Interviewer: The binder covers a patch of a GIY-YIG domain-containing protein where helices, strands and loops meet. What do we have to go on?

The target sequence is: MEEKKETIQKNYTYILKCSDGTLYTGWTNDLTKRLKAHNDGRGARYTKTRRPVALAYYESFCSKEEAMRREYEIKHLTRKEKEKLIQNQKENPA

The starting minibinder, 63 residues long, is: QSRRELMRELRRLMREARRVSPEAAEAAEAQLRNVRRGGGSIAMIIGSIRFLRIVIREQRKAA

Here is the predicted structure of the unmutated complex.
Amino acid sequence: MEEKKETIQKNYTYILKCSDGTLYTGWTNDLTKRLKAHNDGRGARYTKTRRPVALAYYESFCSKEEAMRREYEIKHLTRKEKEKLIQNQKENPA
Amino acid sequence: QSRRELMRELRRLMREARRVSPEAAEAAEAQLRNVRRGGGSIAMIIGSIRFLRIVIREQRKAA
């Protein structure tokens, strides 16, 4: 049996690491579909030419508004601050 | 964690994904292609692991 609650729609704020080493921040209500779109070249103009992209960081929220607010906050962080978020995420292998 | 350990985890997740659903299996194959396209970089392997964990969890809940 699973610990994740299947009845709650998840919203995500995420950071992608692009092939040129740059970072892209976004939000979505379907992370699986969104990451596929990015790597298929249908995600964003910025990431299309910088494929493949890797999921470097994510946070989940119960509401769209929270995910959008967090996306705005993260977009305004420095590169060093974003790297710290990425480094500190416990669900990712070292 | 070494590249070898990370690849071992990725392959384990790919096997799990193939048992979960056709959608998870497709995502797993796409991640392996992306790792190869990225030259096997540590960042791509870690990102693929993170992504597959999410896909597997979501696909099991949808079942």

Designer: Every structure and every effect on binding here comes from computation, not experiment. The binder's third helix lies across target L31, T32, L35 and the stretch from P52 to Y58, while its second helix meets target N39 and P52. Each mutant is compared with the parent, the best design so far.

Interviewer: What does N34Q do, in the second helix?

Designer: It is expected to reduce affinity sharply. Binder N34 rests against target N39 and P52, and with glutamine no reliable bound arrangement emerges. The extra methylene may be hard to accommodate in this particular parent, which stays.

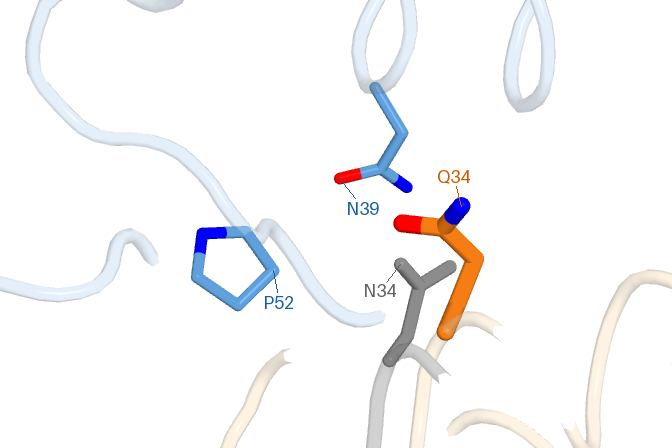
N34Q beside target N39 and P52, with the old side chain gray, the new one orange and target residues blue. Here and below, any dashes link polar atoms that lie close in one sampled model; some don't hold up in repeat predictions, and the text doesn't count them.

Interviewer: And R57A, in the third helix?

Designer: Predicted affinity hardly moves. Neither side chain makes a lasting contact with the target, and although binder N34 slips off target P52, little seems to follow from it. R57 stays.

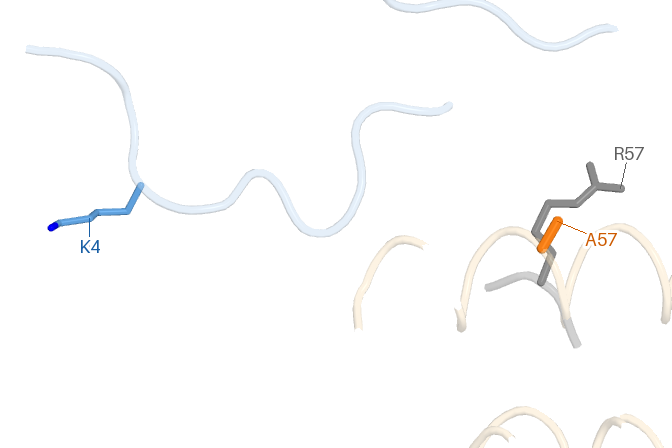
R57A shown with target K4.

Interviewer: What about M44I, earlier in that helix?

Designer: That is expected to hurt badly. Binder M44 lies against target P52, V53 and A54, and the mutant cannot be placed with confidence. Isoleucine is also hydrophobic, but it branches near the backbone and probably cannot follow this surface as flexible methionine does.

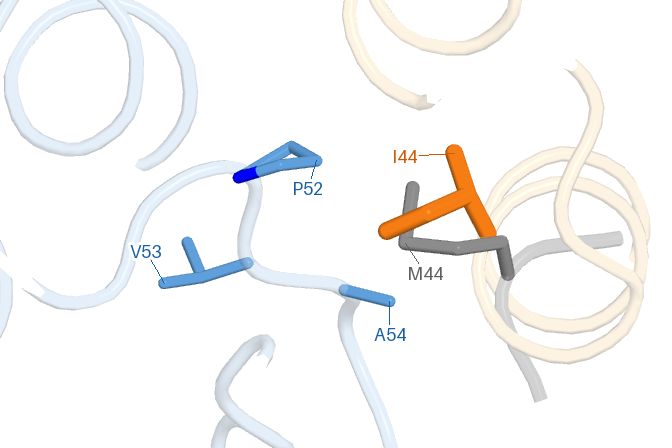
M44I with target P52, V53 and A54.

Interviewer: How does A43D fare, next door?

Designer: It is expected to enhance affinity greatly. Alanine only grazes target K17 and A54, whereas aspartate settles against K17 and forms salt bridges with target K17 and K90. A negative charge between these lysines is the likely reason. Binder N34 loses touch with target P52, but this mutant becomes the parent.

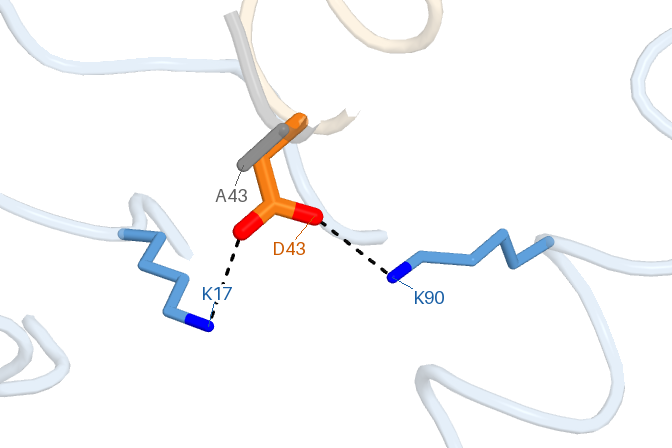
A43D with target K17 and K90.

Interviewer: What happens with R37Y in the second helix and F51M in the third?

Designer: The pair is expected to hurt, so it is left behind. Tyrosine only brushes target P52, where arginine sat snugly. Methionine keeps the phenylalanine's partners, target L31, T32, L35 and L55. Among other shifts, binder D43 loses its bridge to target K90. Either change could be responsible.

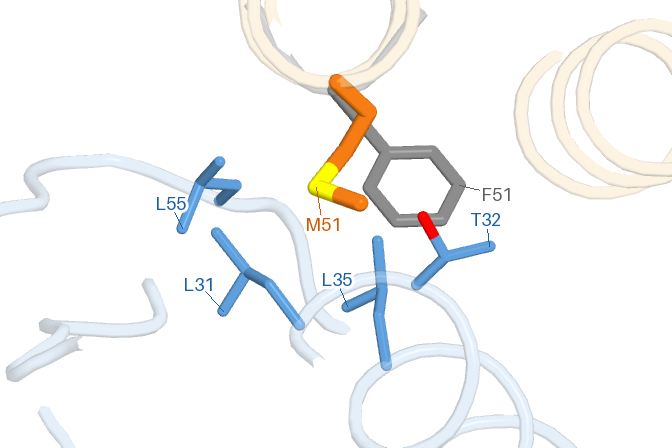
F51M with target L31, T32, L35 and L55.

Interviewer: And R37M with R57L?

Designer: They are expected to reduce affinity severely. Both remove an arginine from near a positive target residue, R51 and K10 respectively, but neither replacement makes a stable contact. Position 37 lets go of target P52, binder N34 leaves target N39, and the bridge to target K90 breaks. Those losses may outweigh any relief from repulsion.

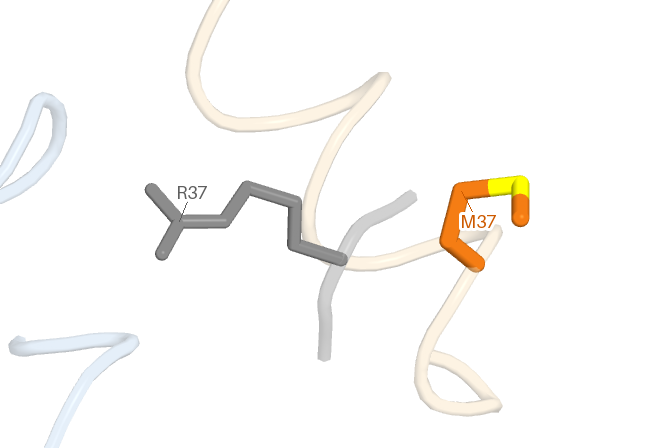
R37M, with the old binder laid onto the new pose and no target residue near enough to draw.

Interviewer: What about R57V alone?

Designer: Affinity is expected to stay about level, and the parent is kept. Valine removes the charge near target K10 and gains no contact. This tolerance suggests that position 37 was the larger problem in the previous mutant.

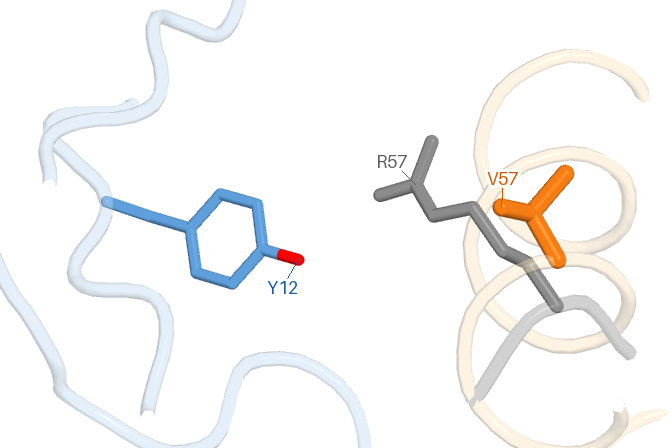
R57V shown with target Y12.

Interviewer: What does G38A do, in the second helix?

Designer: It is expected to help, and it is carried forward. Glycine and alanine both just skim target P52, though binder N34 regains its contact with that proline. The contacts at 38 do not explain the gain; alanine's stronger preference for a helix might.

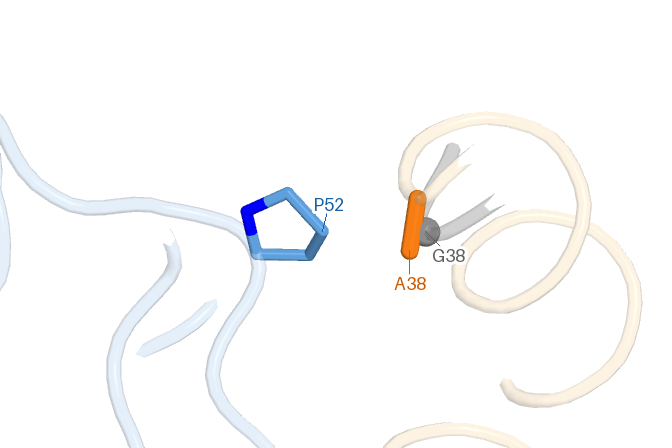
G38A beside target P52.

Interviewer: How about A30D in the second helix, with K61A near the end of the third?

Designer: Together they are expected to enhance affinity, giving a new parent. Binder position 30 goes from having no regular partner to a salt bridge with target K36, while K61A removes a positive charge near target K10. Binder N34 loses target P52 again. Both changes plausibly suit a lysine-rich surface, but their shares cannot be separated.

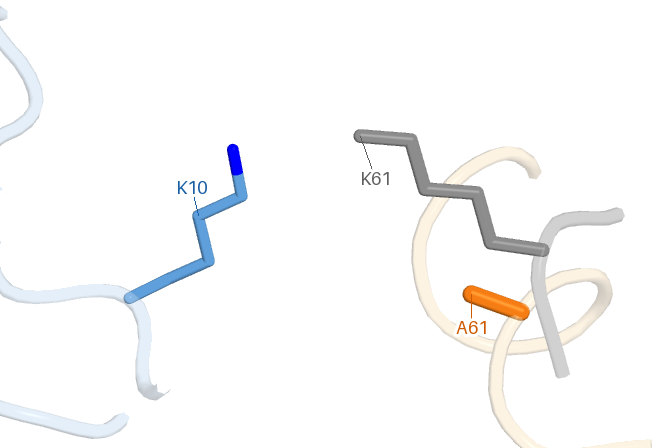
K61A with target K10.

Interviewer: What comes of R50Y with F51K?

Designer: A large drop in affinity is predicted, with no convincing bound pose. In the parent, binder R50 lies along target L55 and Y58, and F51 sits among target L31, T32, L35 and L55. Burying a lysine among leucines is probably costly, though losing R50 may matter too.

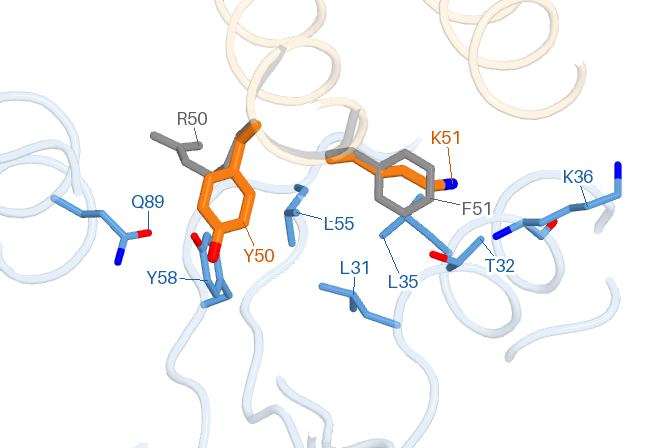
R50Y and F51K laid onto the parent's pose, with target L31, T32, L35, K36, L55, Y58 and Q89.

Interviewer: And N34G with F51R?

Designer: This is also expected to hurt greatly, and the complex is again uncertain. Arginine would bring charge into the same hydrophobic patch. Glycine removes the side chain that meets target N39 and may loosen the second helix. Neither change is kept.

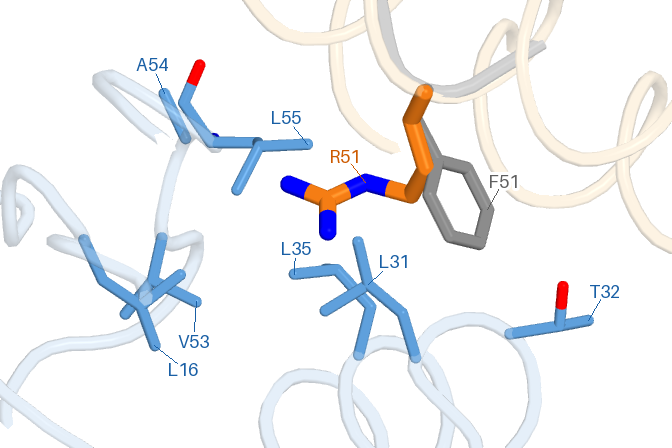
F51R laid onto the parent's pose, with target L16, L31, T32, L35, V53, A54 and L55.

Interviewer: What about I46E and V55K, both in the third helix?

Designer: They are expected to help, and both enter the parent. Where isoleucine simply touched target K90, glutamate forms a salt bridge, replacing the one from binder D43. Where valine leaned on target T32, lysine makes a hydrogen bond. Binder I54 also picks up target Y12 and L31, while F51 loses target L55. Matching polar partners may explain the gain, but neither change is isolated.

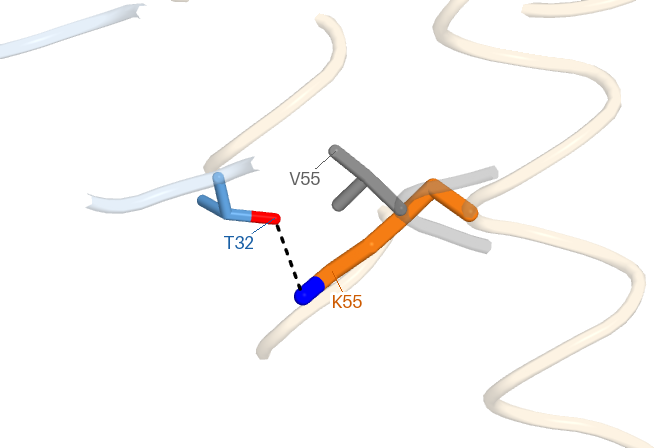
V55K beside target T32.

Interviewer: How do R37T and F51Q fare?

Designer: They are expected to reduce affinity steeply, leaving no trustworthy pose. The parent's R37 covers target P52 and now hydrogen-bonds to the backbone of target N39, a reach threonine probably lacks. Glutamine would put a polar amide where F51 meets target L31, T32 and L35. Both may contribute.

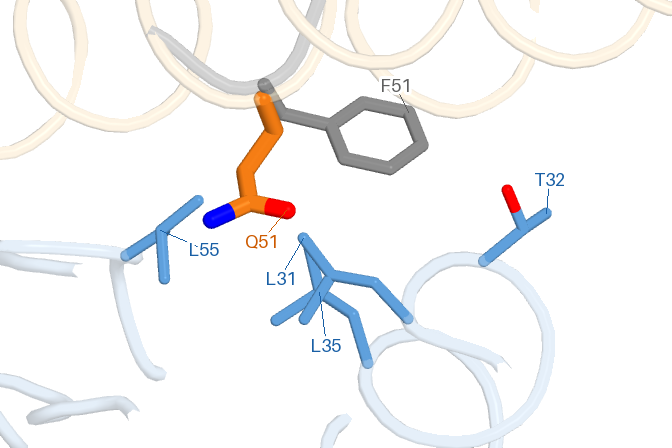
F51Q laid onto the parent's pose, with target L31, T32, L35 and L55.

Interviewer: And I54V with K55V?

Designer: Little change in affinity is expected, so the parent stands. The smaller valine at 54 still reaches target Y12, L31 and Y58. Valine at 55 trades the hydrogen bond to target T32 for simple contact, and binder F51 recovers target L55. That hydrogen bond appears dispensable here.

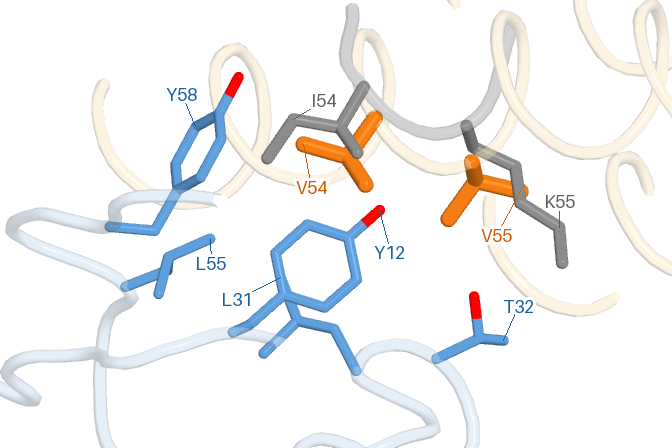
I54V and K55V with target Y12, L31, T32, L55 and Y58.

Interviewer: What if N34Q comes with E58V, in the third helix?

Designer: The predicted effect is roughly neutral, and neither is adopted. Glutamine sits against target N39, which asparagine scarcely reaches in this parent. Valine gives up the hydrogen bond to target Y12, and binder D30 loses its bridge to target K36. N34Q alone is predicted to be very damaging in the starting design, so its effect seems to depend on the surrounding sequence.

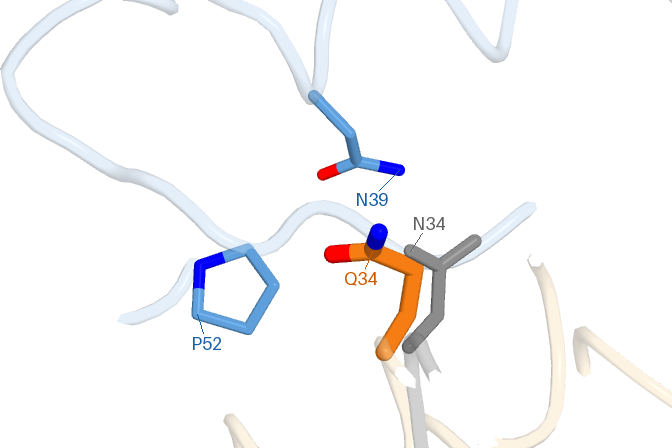
N34Q with target N39 and P52.

Interviewer: What does A62Q do, near the binder's C-terminus?

Designer: It is expected to make no real difference. Neither residue engages the target consistently, and alanine remains.

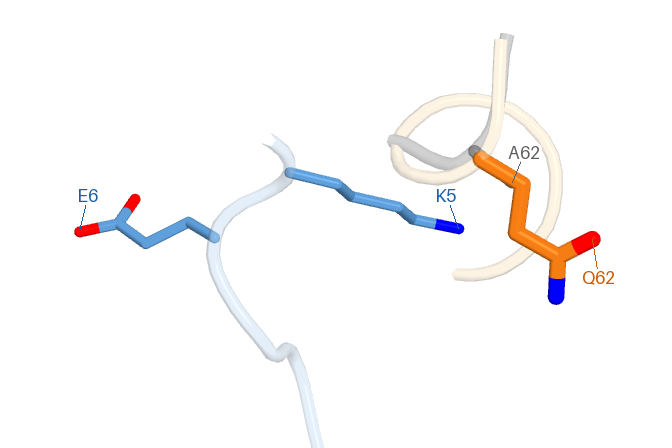
A62Q shown with target K5 and E6.

Interviewer: And K55Y?

Designer: That is expected to reduce affinity. Tyrosine touches target T32 without lysine's hydrogen bond, but so does valine, which is tolerated. The ring's bulk is a likelier cause, since binder R37, R50 and F51 lose contacts with target N39, A56 and L31, respectively. Lysine stays.

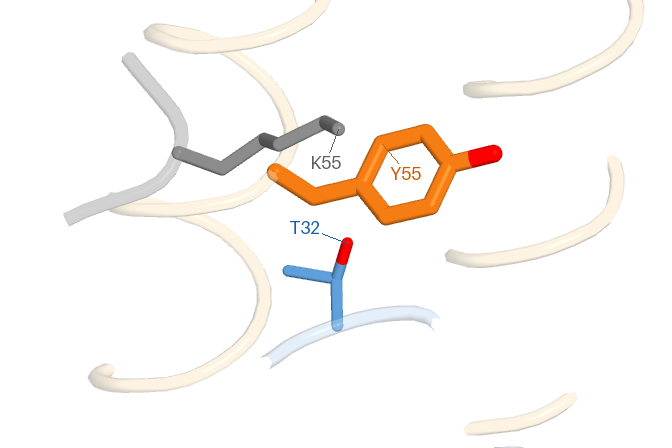
K55Y beside target T32.

Interviewer: How about E23K, in the second helix, with R57A?

Designer: Predicted binding is much the same, so neither is carried forward. Position 23 has no settled target contact either way, and R57 only skirts target Y58 and A94, which alanine leaves. The backbone of binder A63 gains a hydrogen bond to target K5, while the bridge to target K36 disappears.

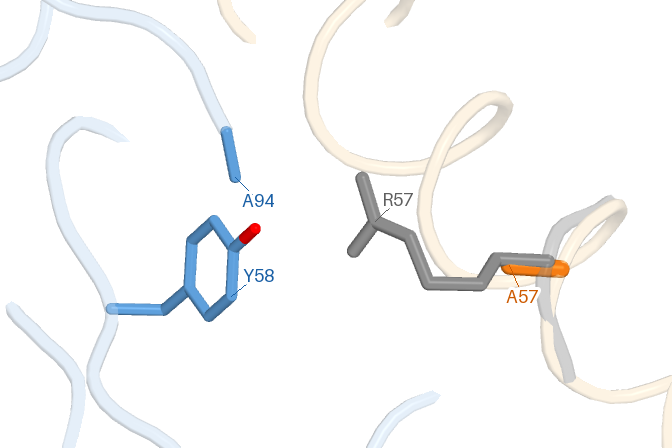
R57A with target Y58 and A94.

Interviewer: What happens with F51L and K55V?

Designer: Affinity is expected to hold about steady, and the parent is retained. Leucine keeps target L31 and L35 and exchanges T32 for L55, while valine rests on T32 in place of the hydrogen bond. Binder I54 loses target L31. In this combination, a hydrophobic side chain seems sufficient at 51 without an aromatic ring.

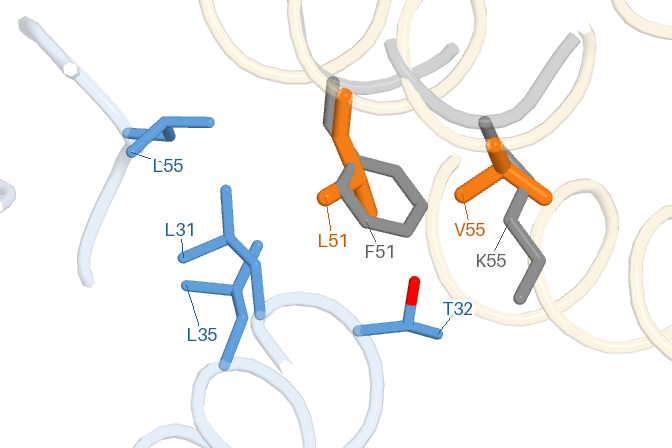
F51L and K55V with target L31, T32, L35 and L55.

Interviewer: Which design ranks best overall?

Designer: The one carrying A30D, G38A, A43D, I46E, V55K and K61A. Together these are expected to enhance affinity greatly over the start, and the interface is predicted with confidence.

Its sequence is: QSRRELMRELRRLMREARRVSPEAAEAAEDQLRNVRRAGGSIDMIEGSIRFLRIKIREQRAAA

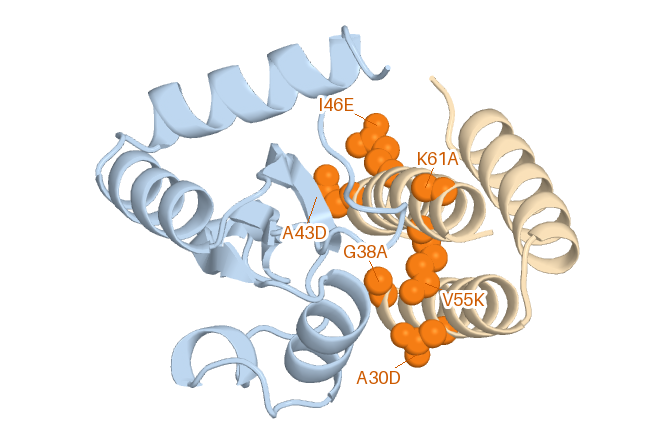
The final complex, with the target pale blue, the binder pale orange and side chains that differ from the start as orange spheres.

Interviewer: So what does this target want from a binder?

Designer: The predictions favor a hydrophobic center supplied by the binder's third helix. That means methionine at 44 against target P52 to A54, phenylalanine or perhaps leucine at 51 against target L31 and L35, and isoleucine or valine at 54 against target Y12 and Y58. Long arginines flank it, R50 along target L55, A56 and Y58, and R37 over target P52, although neither is changed alone.

Around that center, they favor acidic side chains at binder 43, 46 and 30, facing target K17, K90 and K36, with the clearest evidence at 43. Alanine is preferred to glycine at binder 38, lysine or valine suits 55, and 23, 57 and 62 look permissive. They argue against isoleucine at 44, tyrosine at 55 and, on the evidence of paired changes, replacing R37 or putting a charged or polar side chain at 51.